# Working through substitutions in a nanobody against mitochondrial ribosomal protein S6

The starting design is a nanobody (VHH) modelled against the helices and neighbouring strands of its target, the mitochondrial-like 28S ribosomal protein S6 from Enteropneusta. None of these binders has been made or assayed, so every structure and outcome is a prediction.

Target: MPRYEMALIFRALNRSETISAMKRVGESVIERGGQIRTIENLGEKDLPFKMVAHSQGYRRGRYIVMEFDGKPSIVSSMVEYLRRDVDVIRPAITKLRPFLNKTMECDGPKKIAPPRSLSDTM

Starting nanobody: QVQLVESGGGLVQPGGSLRLSCAASRSISDFLDAGWYRQAPGKERESVASHYIGGKKNYADSVKGRFTISRDNAKNTVYLQMNSLKPEDTAVYYCTTIEEDDLSNSWGQGTQVTVSS

Predicted structure:
């Protein structure tokens, strides 16, 4: 199955609210047949510009990154679901490139995508 | 930090069965998700099965109907029952978990499964 990165900006939730929101998002990935690899809370940050979501404006957000495996069909379904979640300011899902011989990575013979030089130089 | 120890791997003939176990160092009732990945030589690690805390189970298409994931909370163990094994199932199998309370994830060190005649 392809691997994806989900990059989410939530409104500035507290710790408990953030965990609850991430459980909801994770459950939605699982329900669609995905499997979660990692979740990382990158913290609350100023947004690069005022963002509007759900008829509210935001200047700060909480950044979360999740890696998951799933069929391509779950990507559009997840984006549609996330746009309707009132705690989500911005959803984005990006396909990750396979690592060529890394290694796996890490320094063995091979792993990350572009620049191609990184994935090829293992 | 949760420690995960896989066991139950080995050499088996095609058509055979194995049950993998993943013993956790703390209660698995606190896991949001528990699952299995595998990695064959020269390939990327791929998903095999997952068991969400609400009971939902997911399987890769290549193993549906042959593999069953389960949890035994009393033993703090996640299982993968593998039936009708094929040479293509040969890989190192890794247990993985995501904890409910802080969403941290852990991986085991892996157990080798080899299917050959």
């Amino acid at each position: 199955m392809p691997r994806y990165e989900m990059a989410l900006i939530f409104r500035a939730l507290n710790r408990s609210e953030t965990i609850s929101a991430m459980k909801r998002v994770g459950e939605s990935v699982i329900e669609r047949g995905g499997q979660i690899r990692t979740i990382e809370n990158l913290g609350e940050k100023d947004l690069p510009f005022k963002m509007v979501a759900h008829s509210q404006g935001y200047r700060r957000g909480r950044y979360i990154v999740m890696e998951f495996d799933g069929k391509p069909s779950i990507v559009s379904s997840m984006v549609e679901y996330l746009r309707r979640d009132v705690d989500v300011i911005r959803p984005a899902i990006t396909k990750l490139r396979p690592f060529l011989n890394k290694t796996m990575e890490c320094d063995g013979p091979k792993k990350i995508a572009p620049p191609r030089s990184l994935s090829d130089t293992m | 930090q949760v420690q995960l120890v896989e066991s139950g791997g080995g050499l088996v003939q095609p058509g055979g069965s194995l049950r993998l176990s993943c013993a956790a160092s703390r209660s698995i009732s606190d896991f949001l998700d528990a699952g299995w990945y595998r990695q064959a030589p020269g390939k990327e690690r791929e998903s095999v099965a997952s068991h969400y805390i609400g009971g939902k189970k997911n399987y890769a298409d290549s193993v549906k109907g042959r593999f069953t994931i389960s949890r035994d909370n009393a033993k703090n163990t996640v299982y993968l029952q593998m039936n009708s094994l094929k040479p293509e199932d040969t890989a190192v199998y890794y247990c993985t978990t995501i904890e409910e309370d802080d969403l941290s994830n852990s991986w085991g060190q892996g157990t080798q499964v080899t299917v050959s005649s």

Numbering runs sequentially along each chain, without an antibody scheme. The binder's CDR1 residues Leu32 and Asp33 rest on target Lys23 and Ile30, respectively, while CDR2 lies along target Glu27, Ile30 and Glu31. CDR3 spans from helical Met22 and Lys23 to the target strand running from Ile36 to Ile39. The framework also takes part, especially around target Gln35.

## Trial 1: Positions 52, 58 and 103

Tyr52 to Leu, Asn58 to Thr and Leu103 to Tyr together give a poorer predicted binder, so the starting design remains the incumbent, the best so far. Originally, Tyr52 covers target Glu27 and Ile30, Asn58 hydrogen-bonds to the Ile30 backbone, and Leu103 sits on target Met22 and Ile39. The variant cannot be placed reliably, so its contacts are unknown.

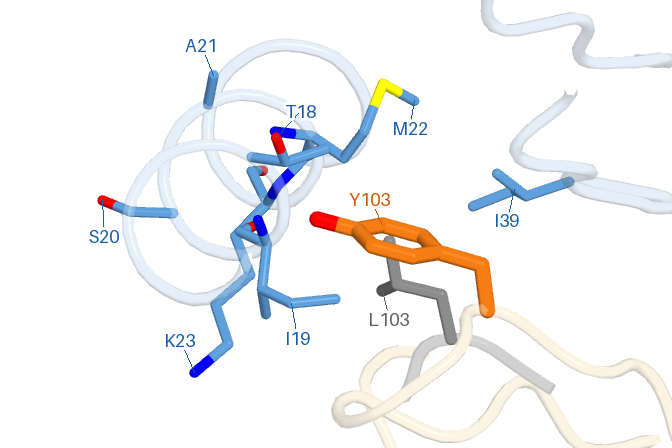
Leu103 to Tyr is overlaid on the earlier pose near target Met22 and Ile39, with the old side chain gray, the new one orange and target residues blue. Dashes in these pictures mark polar contacts in a single prediction; some don't hold up in repeat predictions, and the text doesn't count them.

## Trial 2: Positions 98 and 103

Ile98 to Thr with Leu103 to Ile is expected to reduce affinity and is dropped. In the incumbent, Ile98 leans on target Ile36, and Leu103 on target Met22 and Ile39. No dependable pose emerges, but a smaller, more polar residue at 98 and altered branching at 103 could both loosen this hydrophobic packing.

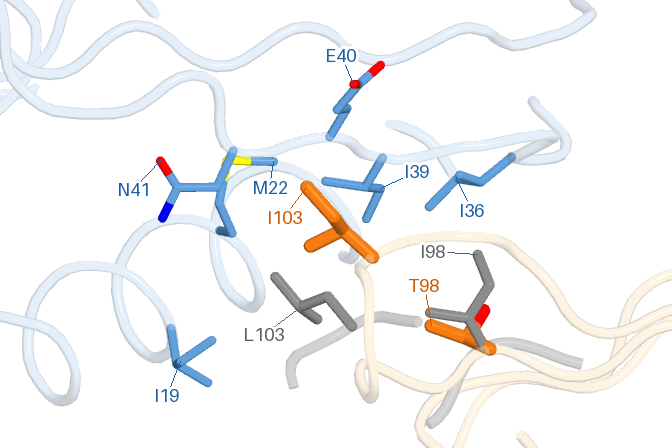
Leu103 to Ile and Ile98 to Thr are overlaid on the earlier pose beside target Met22, Ile36 and Ile39.

## Trial 3: Positions 96 and 105

Changing Thr96 to Ile and Asn105 to Asp is predicted to be harmful, and the incumbent stays. Thr96 only grazes target Gln35, whereas Asn105 meets target Thr38 and hydrogen-bonds to the Arg37 backbone. Aspartate lacks the amide's hydrogen-bond donor, which may matter here, though the variant's placement is uncertain.

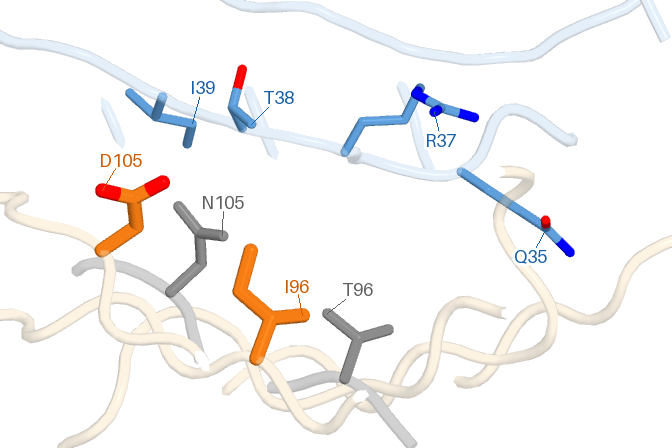
Asn105 to Asp and Thr96 to Ile appear with target Gln35, Arg37 and Thr38.

## Trial 4: Positions 35, 58 and 103

The combination of Gly35 to Ser, Asn58 to Asp and Leu103 to Gln is a poorer predicted binder and is set aside. Binder Gly35 has little contact to lose. With no trustworthy pose, I can only suggest that Asp58 forfeits the bond to the target's Ile30 backbone, or that polar Gln103 suits target Met22 and Ile39 poorly.

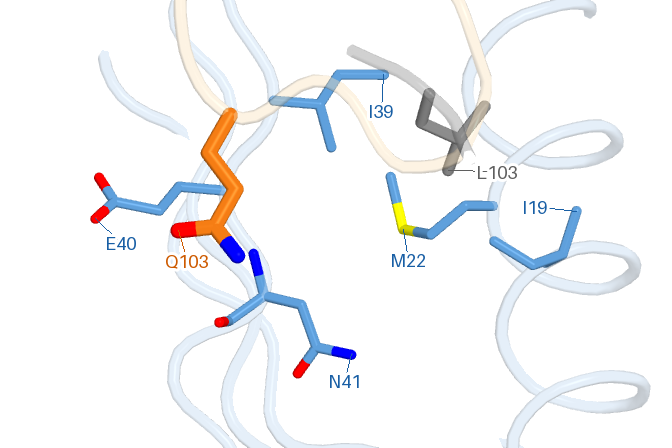
Leu103 to Gln is laid onto the earlier pose near target Met22, Ile39 and Asn41.

## Trial 5: Positions 52, 100 and 102

Tyr52 to Asp, Glu100 to Gly and Asp102 to Ser are jointly expected to reduce affinity, and none is kept. Glycine cannot preserve Glu100's salt bridge to target Lys23, and Asp52 would put negative charge near target Glu27. The original Asp102 merely brushes target Arg15 and Ile19. The new pose is unresolved, so the cause remains open.

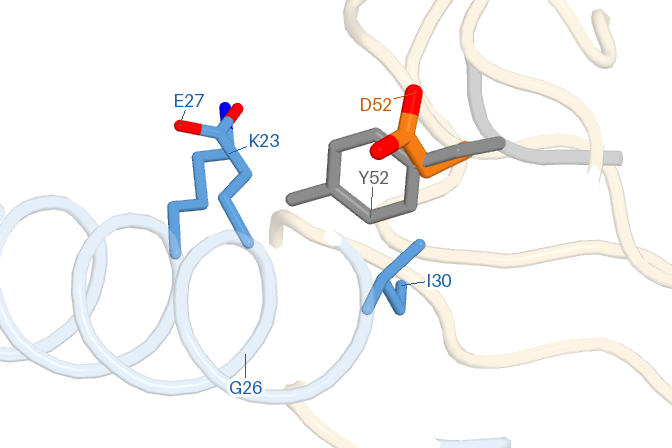
Tyr52 to Asp is shown against target Lys23, Gly26, Glu27 and Ile30.

## Trial 6: Positions 35 and 52

Pairing Gly35 to Tyr with Tyr52 to Asn is predicted to be harmful, leaving the incumbent unchanged. A bulky ring arrives where glycine just reaches target Gln35, while a small polar group replaces the ring over target Glu27 and Ile30. Crowding or lost packing could be responsible, but the model offers no firm pose.

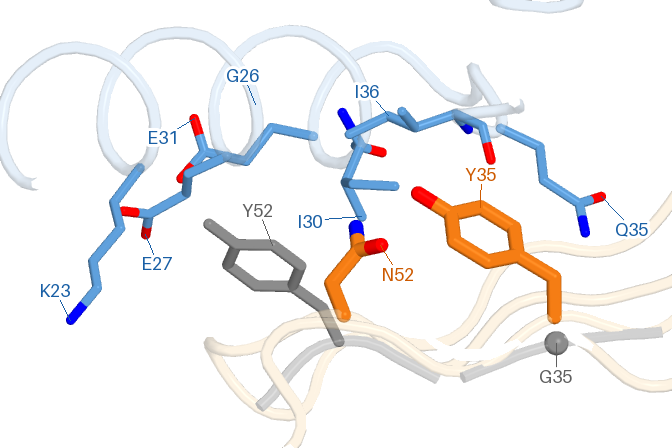
Tyr52 to Asn and Gly35 to Tyr are overlaid on the earlier pose near target Glu27, Ile30 and Gln35.

## Trial 7: Position 33

Asp33 to Leu, on its own, is expected to enhance affinity and gives the new incumbent. Aspartate lies against target Ile30, while leucine settles on target Ile36. Burying a carboxylate among isoleucines costs it favorable contact with water, so a hydrocarbon plausibly fits better.

Elsewhere, binder Ile98 gains target Thr38, and the backbone of binder Asp101 bonds to target Arg15. Framework residues Trp36 and Tyr37 lose their hydrogen bonds to target Gln35.

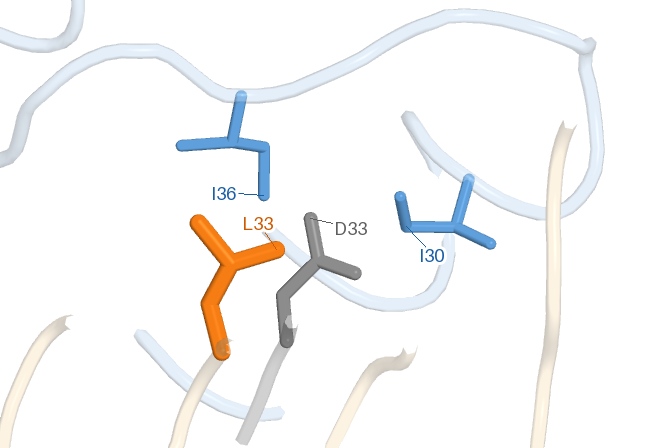
Asp33 to Leu is drawn with target Ile30 and Ile36.

## Trial 8: Positions 53, 58 and 103

Ile53 to Gln, Asn58 to Gln and Leu103 to Val make a far poorer predicted binder, which is discarded. The incumbent's Ile53 touches target Lys23, its Asn58 bonds to the backbone of target Ile30 and Gly34, and its Leu103 meets target Ile39. A longer amide might overshoot those backbone groups and valine might fall short, although there is no reliable pose to check.

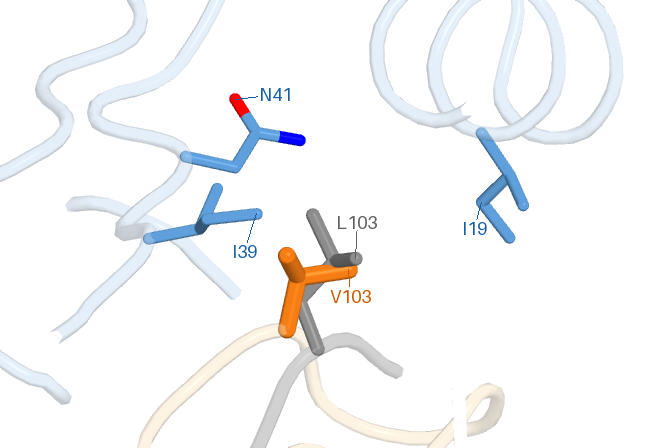
Leu103 to Val is laid onto the earlier pose beside target Ile19, Ile39 and Asn41.

## Trial 9: Position 52

Tyr52 to Leu alone is predicted to be harmful, so the incumbent holds. Here the tyrosine spreads across target Gly26, Glu27, Ile30 and Ile36 and hydrogen-bonds to the Lys23 backbone. Leucine has less surface and no hydroxyl, a plausible handicap in this arrangement. Its own position cannot be assigned with confidence.

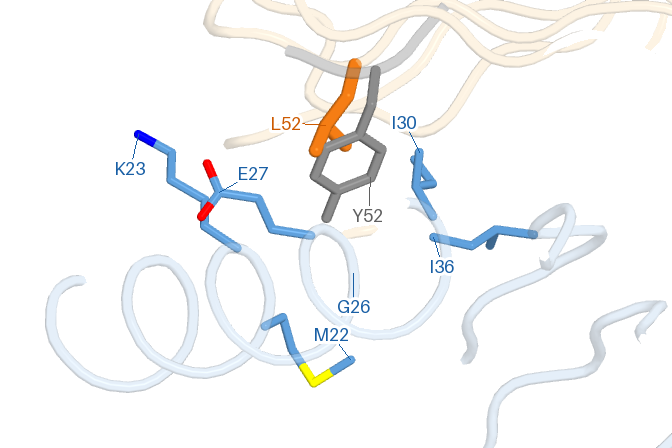
Tyr52 to Leu appears among target Lys23, Gly26, Glu27, Ile30 and Ile36.

## Trial 10: Positions 32, 57 and 103

Leu32 to Phe, Lys57 to Thr and Leu103 to Phe yield a better predicted binder, and all are carried forward. Where Leu32 reaches only target Lys23, Phe32 adds Met22, Ile36 and Ile39. Phe103 keeps target Ile39 and adds Met22. Neither residue at 57 makes a lasting contact.

The rings converge on the hydrophobic patch between helix and strand, and filling it probably explains the gain, though no substitution is isolated. Meanwhile, binder Glu100 picks up target Ile19, and binder Tyr52 loses its bond to target Lys23 and its contact with Gly26 and Glu27.

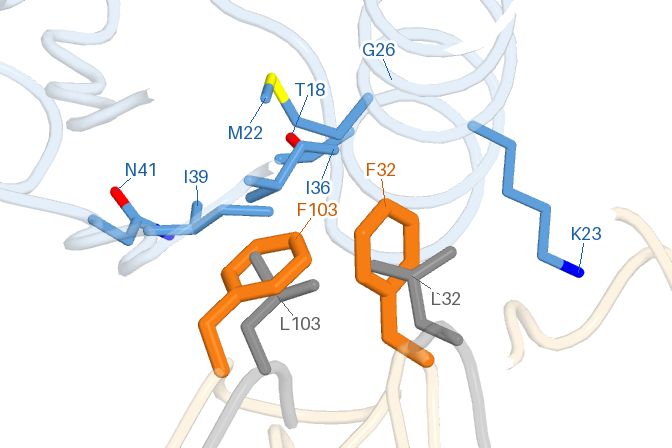
Leu103 to Phe and Leu32 to Phe are shown with target Met22, Lys23, Ile36 and Ile39.

## Trial 11: Position 33

Leu33 to Ile is expected to reduce affinity, and leucine stays. In this incumbent Leu33 only skims target Ile36, whereas isoleucine rests against it. The contacts therefore do not explain the result.

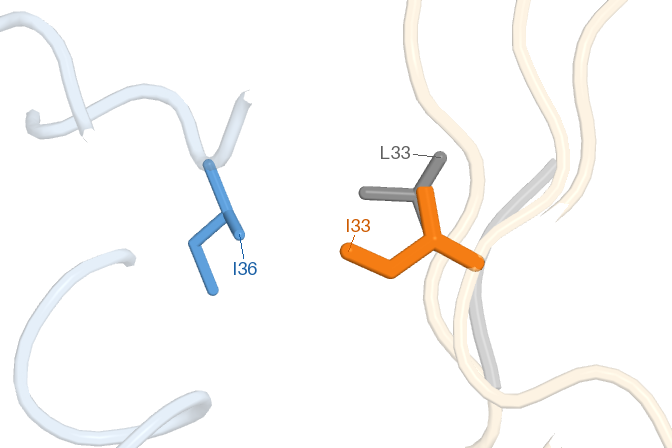
Leu33 to Ile is drawn beside target Ile36.

## Trial 12: Position 58

Asn58 to Glu produces a poorer predicted binder and is not retained. Asparagine hydrogen-bonds to the backbone of target Gly34, while glutamate makes only glancing contact with Ile30 and Gly34. The salt bridge from binder Glu100 to target Lys23 also disappears. This single substitution suggests that a short, neutral amide suits the target's backbone better than a longer acid.

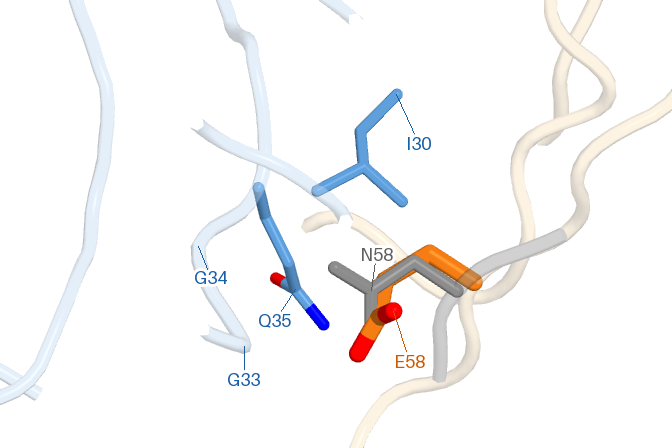
Asn58 to Glu appears near target Ile30, Gly33, Gly34 and Gln35.

## Trial 13: Positions 33, 103 and 105

Leu33 to Phe, Phe103 to Tyr and Asn105 to Asp are predicted to be very harmful together, and the incumbent stands. Leu33 and Asn105 only lightly touch target Ile36 and Thr38, respectively, but Phe103 lies on target Met22 and Ile39. A hydroxyl could be costly to bury there, and a ring at 33 could crowd its neighbours. Without a settled pose, these remain guesses.

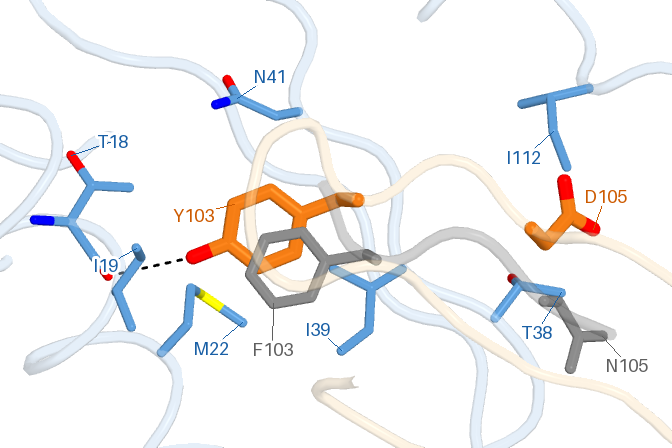
Phe103 to Tyr and Asn105 to Asp are shown with target Met22, Thr38, Ile39 and Asn41.

## Trial 14: Positions 52 and 101

Tyr52 to Leu with Asp101 to Tyr is predicted to be helpful, and the variant becomes the incumbent. The pose shifts. Tyr52's contacts with target Ile30 and Ile36, including a backbone hydrogen bond, give way to Leu52 lying along target Gly26, Glu27 and Ile30. Tyr101 stays against target Arg15 without aspartate's salt bridge, and binder Glu100 loses its bridge to target Lys23.

Compare trial 9, where Leu52 alone lowers predicted affinity. The difference may come from Tyr101, the shifted pose or the substitutions of trial 10, after which the tyrosine already sits differently.

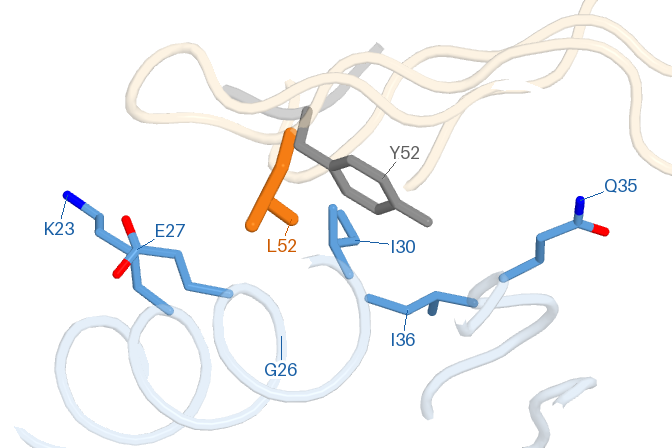
Tyr52 to Leu is drawn against target Gly26, Glu27, Ile30 and Ile36.

## Trial 15: Positions 32, 100 and 101

Phe32 to Met, Glu100 to Val and Tyr101 to Met are expected to reduce affinity sharply and are dropped. Met32 keeps target Met22 and gains Ile19 but gives up Lys23 and Ile39. Val100 and Met101 still touch target Ile19 and Arg15, respectively. Losing the ring that spans helix and strand is a plausible cause, although the other substitutions may contribute.

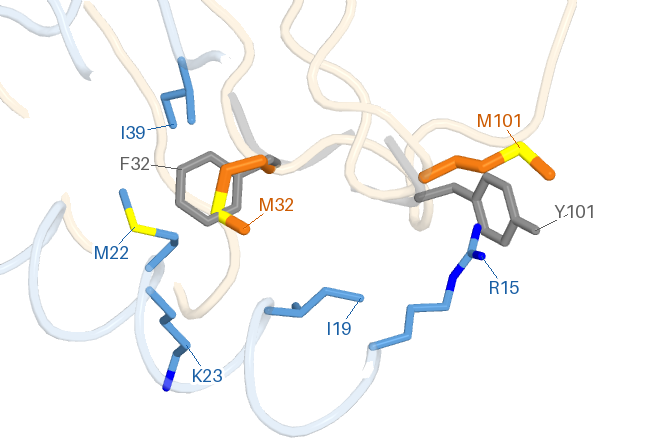
Phe32 to Met and Tyr101 to Met appear with target Arg15, Ile19, Met22, Lys23 and Ile39.

## Trial 16: Positions 104 and 105

With Ser104 to Pro and Asn105 to Gln, the design is a better predicted binder and takes over as incumbent. Asn105 by now scarcely reaches target Thr38, whereas the longer glutamine hydrogen-bonds to the backbone of target Arg37. Position 104 has no persistent contact either way. Proline might help by stiffening CDR3, but the effects cannot be separated.

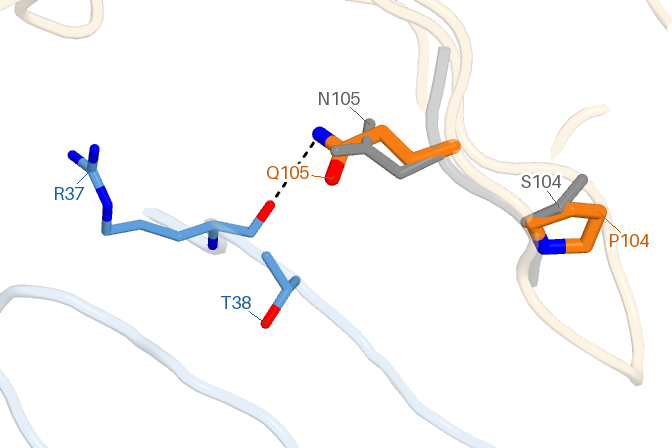
Asn105 to Gln and Ser104 to Pro are shown near target Arg37 and Thr38.

## Trial 17: Positions 99, 100 and 101

Glu99 to Leu, Glu100 to Lys and Tyr101 to Glu are expected to enhance affinity, and all are kept. Position 99 stays off the interface, and 100 remains on target Ile19. Tyr101 has come to touch target Arg15, Thr18, Ile19 and Arg62, with hydrogen bonds to Asn41 and Arg62. Glu101 retains only Arg15, but forms a salt bridge with it.

Binder Phe32, Leu52 and Ile98 also gain contact with target Lys23, Ile30 and Thr38, respectively. The charge pair and this wider packing may outweigh the loss of the tyrosine.

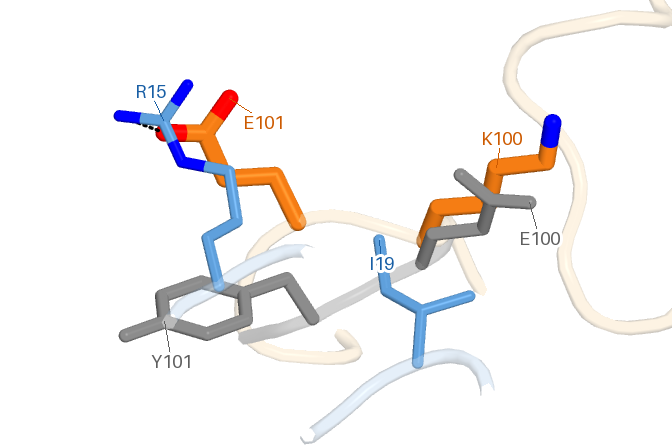
Tyr101 to Glu and Glu100 to Lys appear by target Arg15 and Ile19, with the old binder laid onto the new pose.

## Trial 18: Positions 32, 102 and 103

Phe32 to Glu, Asp102 to Tyr and Phe103 to Tyr give a much poorer predicted binder, so the incumbent remains. Glutamate would bring charge to Phe32's largely nonpolar site on target Met22, Lys23 and Ile39. The other substitutions could disturb Asp102's hydrogen bond to target Asn41 and Phe103's fit against target Thr18, Met22, Ile39 and Asn41. No convincing pose is available to distinguish these causes.

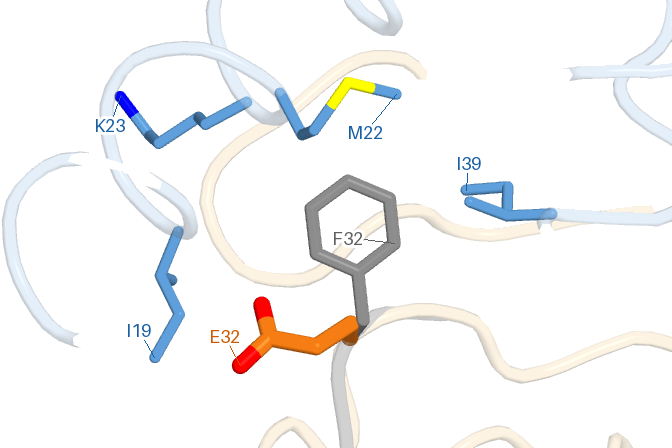
Phe32 to Glu is overlaid on the earlier pose near target Met22, Lys23 and Ile39.

## What the predictions favor

The overall best is the design from trial 17, a far better predicted binder than the start, with a confidently modelled interface made by its CDRs.

Final nanobody: QVQLVESGGGLVQPGGSLRLSCAASRSISDFFLAGWYRQAPGKERESVASHLIGGKTNYADSVKGRFTISRDNAKNTVYLQMNSLKPEDTAVYYCTTILKEDFPQSWGQGTQVTVSS

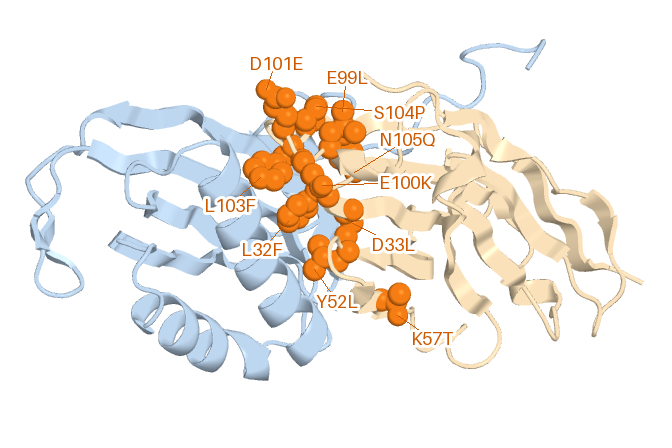
The whole final complex shows the target in pale blue and the binder in pale orange, with side chains that differ from the start as orange spheres.

The predictions favor a hydrophobic centre, with binder Phe32 and Phe103 sharing target Met22 and Ile39, and binder Ile98 alongside on Thr38 and Ile39. Leu33, against target Ile36, is the only gain traced to a single substitution. Along the helix, binder Ile53 meets target Lys23, and position 52 favors a sizeable side chain over target Ile30, either tyrosine or leucine depending on its surroundings.

Around that centre, the models favor well-matched polar groups. The amides of binder Asn58 and Gln105 bond to the target backbone at Gly34 and Arg37, and binder Asp102 bonds to target Asn41. Binder Lys56 and Glu101 pair with the opposite charges of target Glu31 and Arg15.

The predictions argue against aspartate or isoleucine at 33 and against replacing Asn58. With less certainty, because the substitutions come in groups, they also disfavor methionine or glutamate at 32, small polar residues at 52, aspartate at 105, and tyrosine, glutamine or beta-branched residues at 103.